Side-chain swaps in an antibody against a Haladaptatus prodomain protein

The target is the fervidolysin-like N-terminal prodomain domain-containing protein from Haladaptatus, possibly just one domain of it: MANHGKGDSGRDTVEVNVGYDGTDGKNAAMDAAVEVVREFESLDVVTIRISREDWAELDDHPEIRYVEENGKTGA

The starting antibody Fv, with heavy chain (HC) and light chain (LC) each numbered sequentially: VH: QVQLVQSGAEVKKPGASVKVSCKASGYNFEESEMNWVRQAPGQGLEWMGWIIVLIEAINYAQKVQGRVTMTADTSTSTAYMDLRSLRSDDTAVYYCARMIPGSNSEGMDVWGQGTTVTVSS VL: DIVMTQTPLSLSVTPGQPASISCKSSQSLYIKDNNYRLYWYLQKPGQPPQLLIYKNSNRFSGVPDRFSGSGSGTDFTLKISRVEAEDVGIYYCMQSKKLPYTFGQGTKVEIK

Backbone model:
Amino acid sequence: MANHGKGDSGRDTVEVNVGYDGTDGKNAAMDAAVEVVREFESLDVVTIRISREDWAELDDHPEIRYVEENGKTGA
Amino acid sequence: QVQLVQSGAEVKKPGASVKVSCKASGYNFEESEMNWVRQAPGQGLEWMGWIIVLIEAINYAQKVQGRVTMTADTSTSTAYMDLRSLRSDDTAVYYCARMIPGSNSEGMDVWGQGTTVTVSS
Amino acid sequence: DIVMTQTPLSLSVTPGQPASISCKSSQSLYIKDNNYRLYWYLQKPGQPPQLLIYKNSNRFSGVPDRFSGSGSGTDFTLKISRVEAEDVGIYYCMQSKKLPYTFGQGTKVEIK
């Protein structure tokens, strides 16, 4: 069965660097991730792919310091 | 003994560029934020941006985006801030400041001595 | 951007007297467990800023115990229990909760 992925599945995701606070912040980032690209525990940063819908919600999370698009300006 | 040593004072004309260096020692250069903060004469502190070498991430303050480039040389543990198209209101002391990110962070705990940049015709 | 507002902007203190500086943020700086991404710096004349207080209430190494930070949510206070001559300079609060990092306007402390 062809699913609703005909044409635009995955095009709504972006790679971001997520600066988090503590274990709760890390878990929030991991839970939001479509894909975990890389973890930098010494910096409390994780690089993930995330939908743009989930980006705004994650960025508002009290234990997330920033969500920054990796290498992109969004133009 | 963590230390940040900056390059010397600069006098520039409007429209020129300046590149300030910040040599780090005594800690893991790649695993921290290198922040740039400036202070115009008689004014407060203004954050300009940071670079984190390990994750290849850079963030610029909106006010200077498009005119600033922050880079690092890991072989010499030296951060650079290049500010282009200088204007008289870019006259300031420019500081580098290290911040270890994460839950154990103590903020910008080590500062360079500052680099005075004067932009005058 | 999170706006940091300090009051007063200038303070003249007799040696040995207390001083109190207010910093208000436009958004909560709360993390958890009574921790806040709020820092206090002192810039002595002719020197770079130096860290005094991190995460609202923790004294940085080597900082005298006459300095204390308190507050919650959006309202923070730095207190100096007895001002000494070496405490002269400009005090800044700073937040690292969200990018861009922002500083208060500064409070100049002088001895009268």
């Amino acid at each position: 069965m062809a699913n609703h992925g005909k044409g635009d599945s995955g095009r709504d995701t972006v790679e971001v660097n997520v600066g988090y606070d503590g274990t709760d912040g890390k878990n929030a980032a991991m839970d939001a991730a479509v894909e975990v690209v890389r973890e930098f525990e010494s910096l409390d940063v994780v690089t993930i792919r995330i939908s743009r819908e989930d980006w705004a919600e994650l960025d508002d999370h009290p234990e997330i310091r920033y969500v920054e698009e990796n290498g992109k300006t969004g133009a | 003994q963590v230390q940040l040593v900056q390059s010397g004072a600069e006098v520039k004309k409007p429209g020129a560029s300046v590149k300030v260096s910040c040599k780090a020692s005594g800690y893991n250069f790649e695993e921290s934020e290198m922040n740039w903060v400036r202070q115009a004469p008689g004014q407060g502190l203004e954050w300009m941006g940071w670079i984190i070498v390990l994750i290849e991430a850079i963030n610029y303050a909106q006010k200077v985006q498009g005119r600033v480039t922050m880079t690092a040389d890991t072989s010499t543990s030296t951060a650079y801030m290049d500010l282009r198209s200088l204007r008289s209101d870019d006259t300031a002391v420019y500081y580098c400041a290290r911040m270890i990110p994460g839950s154990n962070s103590e903020g910008m705990d080590v500062w360079g001595q500052g680099t005075t940049v004067t932009v005058s015709s | 951007d999170i706006v940091m507002t300090q009051t007063p902007l200038s303070l003249s203190v007799t040696p040995g007297q207390p001083a109190s500086i207010s910093c208000k943020s436009s958004q909560s700086l709360y993390i958890k467990d009574n921790n806040y991404r709020l820092y206090w710096y002192l810039q002595k004349p002719g020197q770079p800023p130096q860290l005094l207080i991190y995460k609202n209430s923790n004294r940085f190494s080597g900082v005298p115990d006459r300095f204390s930070g308190s507050g919650s949510g959006t309202d923070f206070t730095l207190k100096i229990s007895r001002v000494e001559a070496e405490d002269v300079g400009i005090y800044y609060c700073m937040q690292s909760k969200k990018l861009p990092y922002t500083f208060g306007q500064g409070t100049k402390v002088e001895i009268k």

All structures and binding effects here are computed rather than measured, and may be mistaken.

1. Is the mutant with HC Asn104 to Gly and LC Asp33 to Glu a weaker or stronger partner for the target? Neither, by prediction. These loop positions make no lasting contact with the target before or after the swaps, so the starting design remains the best design so far.

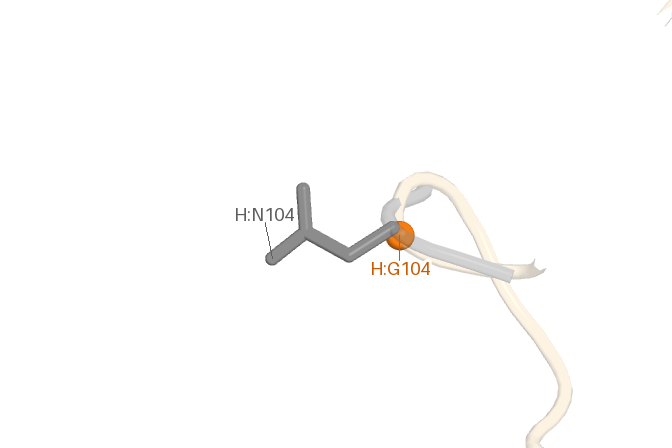
HC Asn104 to Gly, with the old side chain gray and the new orange; target residues, blue in close-ups, are too distant to appear. Here and below, any dashes link polar atoms that lie close in one sampled model; a bond that most other predictions lack is treated as absent in the text.

2. What is the expected affinity change for HC Glu31 to Met with HC Trp50 to Phe? None to speak of. HC residue 31 trades a hydrogen bond to target Ser42 for packing against target Leu43, while the smaller ring of HC Phe50 still meets target Tyr66. Neither swap is kept.

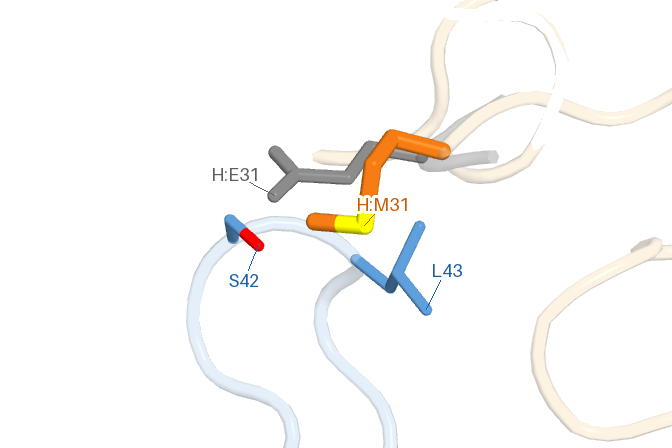
HC Glu31 to Met, with target Ser42 and Leu43.

3. LC Lys98 to Met makes a better binder than the best design so far: agree or disagree? Disagree; it is predicted to bind worse. The lysine hydrogen-bonds to the backbone of target Asp59 and Ile64. Methionine has no side-chain donor and finds no stable contact, which probably explains the loss.

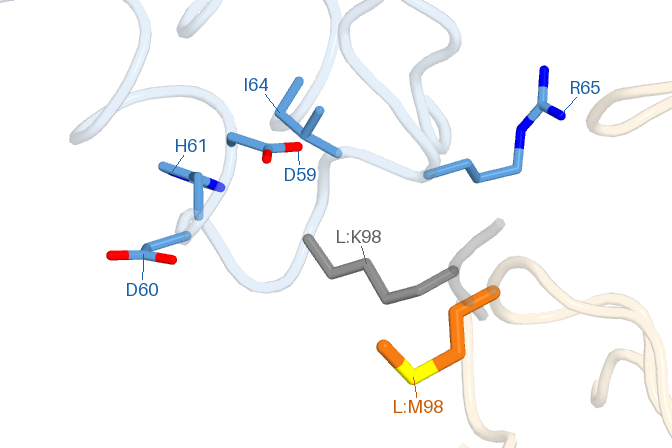
LC Lys98 to Met, with target Asp59, Ile64 and Arg65.

4. Does LC Lys98 to Arg help or harm predicted binding? Neither, really. Arginine keeps the bond to the target Asp59 backbone and reaches that of His61 in place of Ile64. Taken with the methionine result, this suggests that a long, positive donor suits the position. Lysine stays.

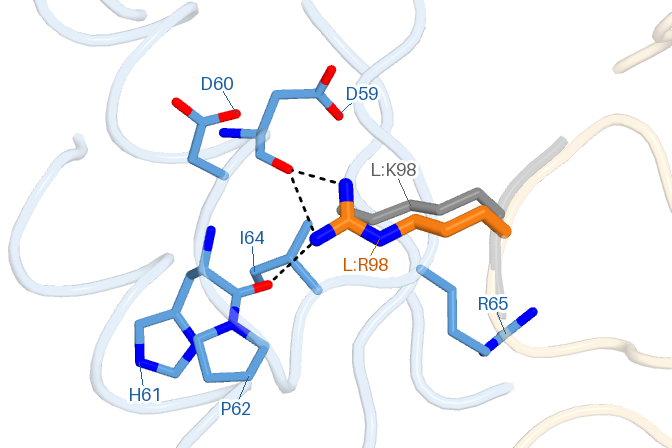
LC Lys98 to Arg, with target Asp59, His61 and Ile64.

5. Verdict on HC Pro101 to Leu with LC Leu99 to Arg? Neutral, as modelled. HC Leu101 rests against target Leu43, as proline does. LC Arg99 retains the packing with target Tyr66, adding salt bridges to target Asp59 and Glu68 and a hydrogen bond to the Val67 backbone. The contacts do not explain the lack of gain, and both swaps are dropped.

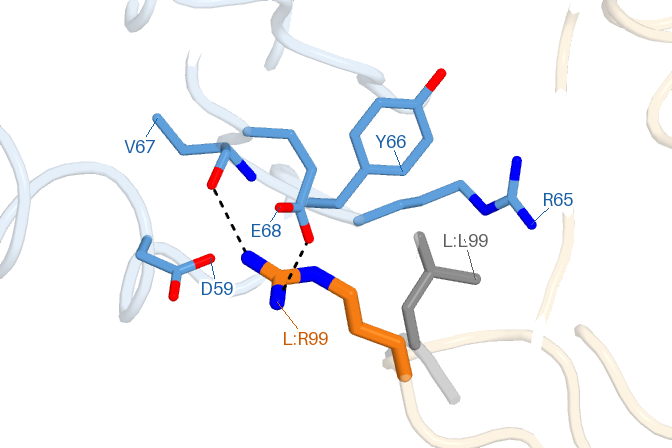
LC Leu99 to Arg, with target Asp59, Tyr66, Val67 and Glu68.

6. Does HC Pro101 to Lys make a weaker or stronger partner? Apparently neither, in the prediction. Lysine only grazes target Ser42, Leu43 and Asp44, so proline's packing against target Leu43 seems dispensable. A new hydrogen bond from HC Ser103 to target Asp44 may compensate.

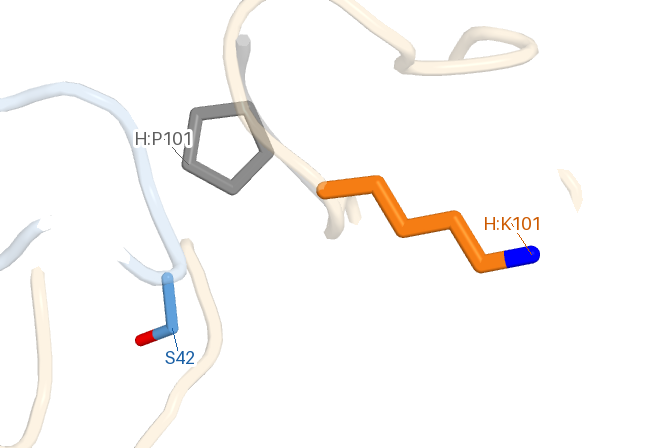
HC Pro101 to Lys, with target Ser42 and the old binder overlaid on the new pose.

7. What affinity change is expected from HC Ser103 to Gln? Essentially none. Both residues hydrogen-bond to target Asp44 through their own backbone, and the longer side chain adds no contact.

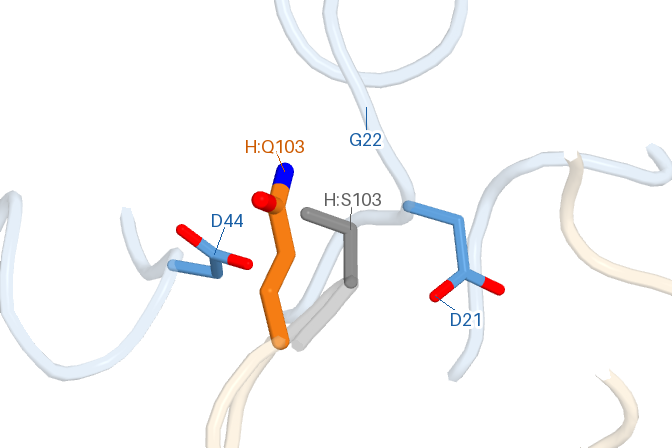
HC Ser103 to Gln, with target Asp21, Gly22 and Asp44.

8. HC Ser103 to Pro with LC Arg37 to Glu beats the best design so far: agree or disagree? Disagree; predicted binding is about equal. Proline replaces the backbone hydrogen bond to target Asp44 with packing. LC Glu37 turns a salt bridge with target Asp21 into a repulsion, but also removes a positive charge beside target Arg65, so the effects may cancel. Neither swap is kept.

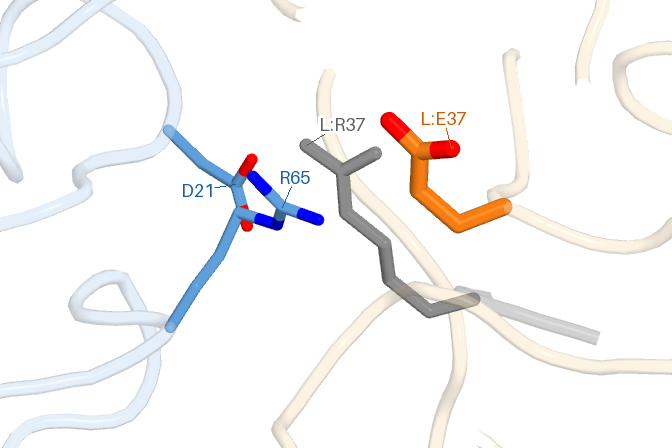
LC Arg37 to Glu, with target Asp21 and Arg65.

9. Does HC Ile55 to Met with LC Tyr101 to Gln help or harm? Neither, by prediction. HC Met55 extends isoleucine's contact with target Phe40 and Val45 to Asn17 and Leu43, while LC Gln101 gives up tyrosine's hydrogen bond to target Arg65. A gain may offset a loss, or both may matter little.

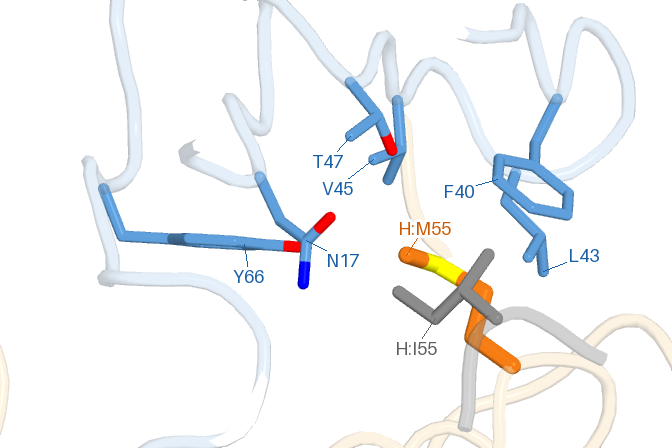
HC Ile55 to Met, with target Asn17, Phe40, Leu43 and Val45.

10. Verdict on HC Glu33 to Lys with HC Gly102 to Arg? Detrimental, as modelled. HC residue 33 switches its salt bridge from target Arg65 to Glu68, and HC Arg102 pairs with target Asp44, which glycine only brushes. The pose moves, however, separating HC Trp50 from target Tyr66, HC Ile55 from target Val45, and HC Asn59 from target Glu68. That disruption may outweigh the new pairs, though neither swap can be blamed alone.

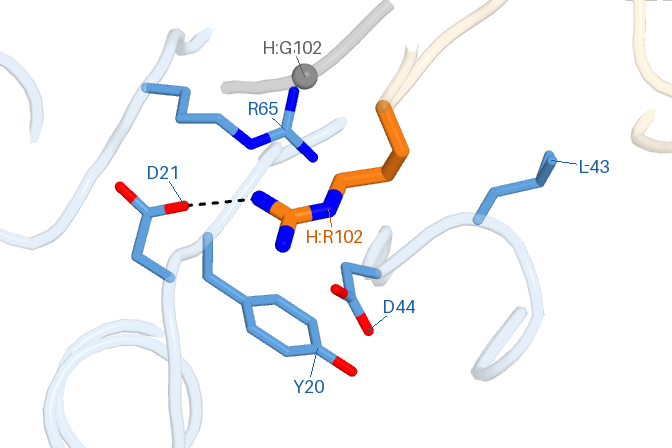
HC Gly102 to Arg, with target Leu43, Asp44 and Arg65 and the old binder overlaid on the new pose.

11. Is the mutant with HC Gly102 to Ser and LC Lys97 to Gln a weaker or stronger partner? Weaker, the prediction suggests. HC Ser102 settles against target Leu43 and Asp44, but LC Gln97 lacks lysine's hydrogen bond to the target Pro62 backbone. Either swap could be responsible, and the starting design still stands.

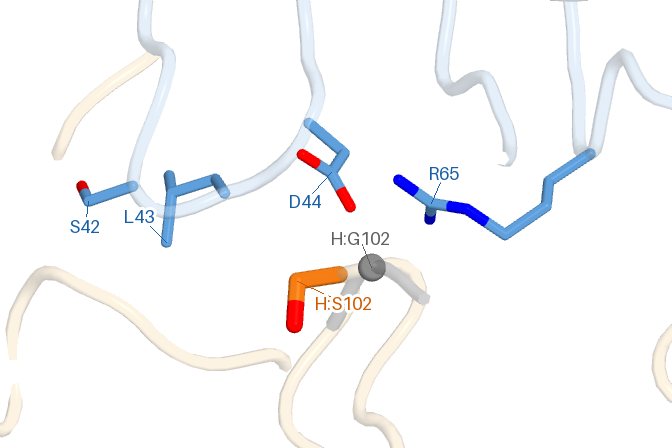
HC Gly102 to Ser, with target Ser42, Leu43, Asp44 and Arg65.

12. What is the expected affinity change for HC Pro101 to Ser? An increase. Serine lies against target Leu43 as proline does, and HC Ile58 gains contact with target Thr73. Since leucine and lysine bring no evident gain here, a small residue free of proline's ring may let the loop sit better, although the contacts do not establish this. This mutant becomes the best design so far.

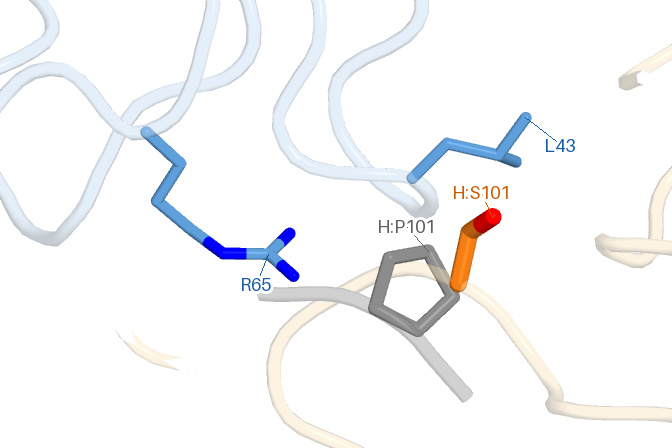
HC Pro101 to Ser, with target Leu43 and Arg65.

13. HC Gly102 to Tyr improves on the best design so far: agree or disagree? Disagree; its computed binding is worse. Glycine now makes a backbone-to-backbone hydrogen bond with target Leu43. Tyrosine replaces that with packing against target Leu43, Asp44 and Arg65, while HC Ser101 loses its own contact with Leu43. All three mutants that replace this glycine fare worse, so the loop may need its smallness or flexibility.

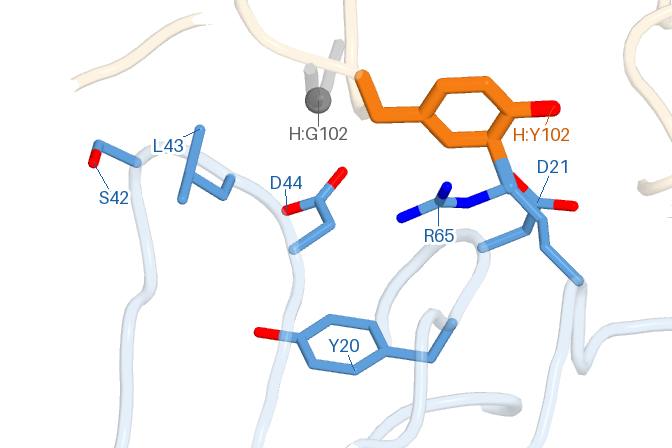
HC Gly102 to Tyr, with target Leu43, Asp44 and Arg65.

14. Does HC Ile55 to Val with LC Ser96 to Asp help or harm predicted binding? It helps. HC Val55 still fits against target Asn17, Phe40 and Val45, though its backbone bond to Asn17 goes. LC Asp96 keeps serine's backbone hydrogen bond to target Arg65 and adds a salt bridge. The pose shifts, and HC Glu33 also pairs with that arginine. Charge pairing is a plausible cause, but this mutant cannot separate the swaps. Both carry forward.

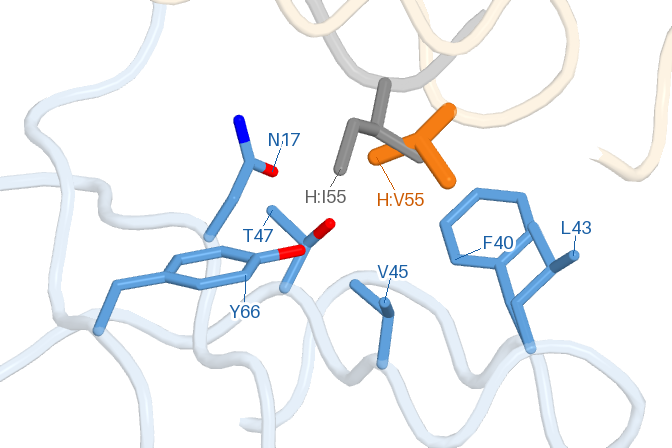
HC Ile55 to Val, with target Asn17, Phe40 and Val45.

15. Verdict on HC Ile58 to Asn with LC Asp96 to Trp? Detrimental, by prediction. HC Asn58 loses only glancing contact with target Thr73 and Gly74. LC Trp96 leans on target Arg65 without the salt bridge or backbone bond, and LC Arg37 and LC Tyr101 lose contacts with that arginine too. The LC swap is the likelier cause, though it is not tested alone.

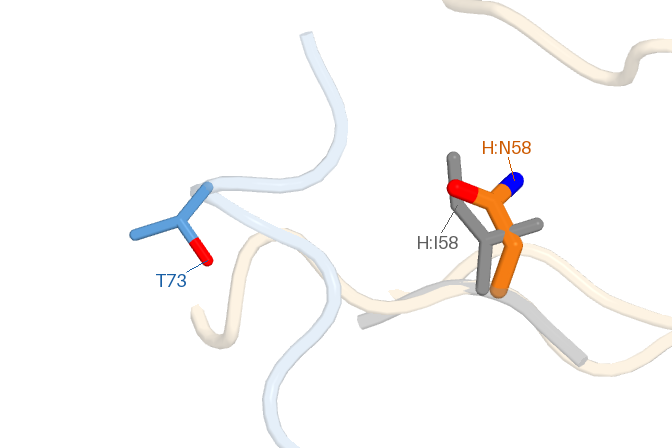
HC Ile58 to Asn, with target Thr73.

16. Does LC Lys32 to Arg make a weaker or stronger partner? Stronger, as modelled. Lysine pairs with target Asp24 and touches Glu63, whereas arginine forms salt bridges with target Asp21 and Glu63 and hydrogen-bonds to the Asp21 backbone. Its broad guanidinium group probably suits this cluster of acceptors. LC Lys98 also gains a salt bridge to target Asp59, and the swap is kept.

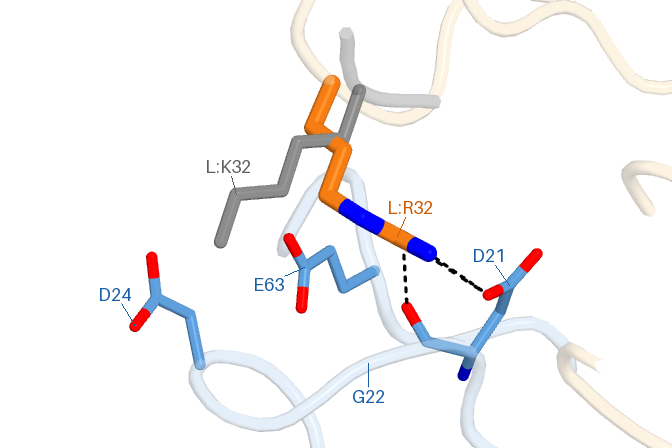
LC Lys32 to Arg, with target Asp21, Asp24 and Glu63.

17. What affinity change is expected from LC Asp96 to Ser? A large decrease. The salt bridge and backbone bond to target Arg65 both vanish, as do the contacts of HC Glu31, HC Ile52 and LC Lys97 with target Ser42, Leu43 and Pro62, respectively. This single swap suggests that the aspartate steadies the wider interface, so it stays.

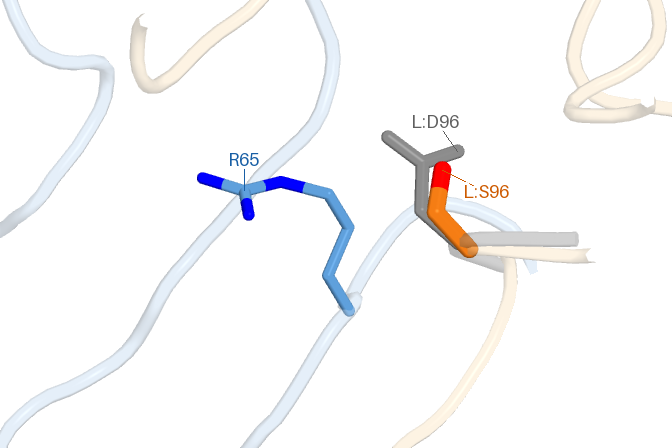
LC Asp96 to Ser, with target Arg65.

The best design overall is mutant 16, which carries HC Ile55 to Val, HC Pro101 to Ser, LC Lys32 to Arg and LC Ser96 to Asp. It has a confidently modelled interface and is predicted to bind far better than the start: VH: QVQLVQSGAEVKKPGASVKVSCKASGYNFEESEMNWVRQAPGQGLEWMGWIIVLVEAINYAQKVQGRVTMTADTSTSTAYMDLRSLRSDDTAVYYCARMISGSNSEGMDVWGQGTTVTVSS VL: DIVMTQTPLSLSVTPGQPASISCKSSQSLYIRDNNYRLYWYLQKPGQPPQLLIYKNSNRFSGVPDRFSGSGSGTDFTLKISRVEAEDVGIYYCMQDKKLPYTFGQGTKVEIK

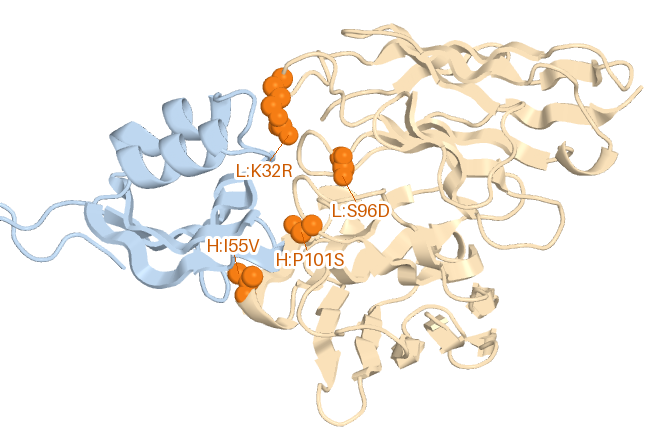
The whole final complex, with the target pale blue, the binder pale orange and side chains that differ from the start as orange spheres.

Against this target, the predictions favor well-placed charges on the LC: aspartate at 96 for target Arg65, arginine at 32 for target Asp21 and Glu63, and lysine or arginine at 98 for the backbone around target Asp59. On the HC, they favor small residues, Ser101 and Gly102, beside target Leu43. The best design also keeps aliphatic side chains at HC 52, 54 and 55 over target Phe40, Leu43 and Val45, and an aromatic ring at HC 50 against target Tyr66.

The predictions argue against removing the acid at LC 96, losing the donor at LC 98 or adding bulk at HC 102. Extra contacts alone, even salt bridges like those of LC Arg99, do not ensure better predicted binding.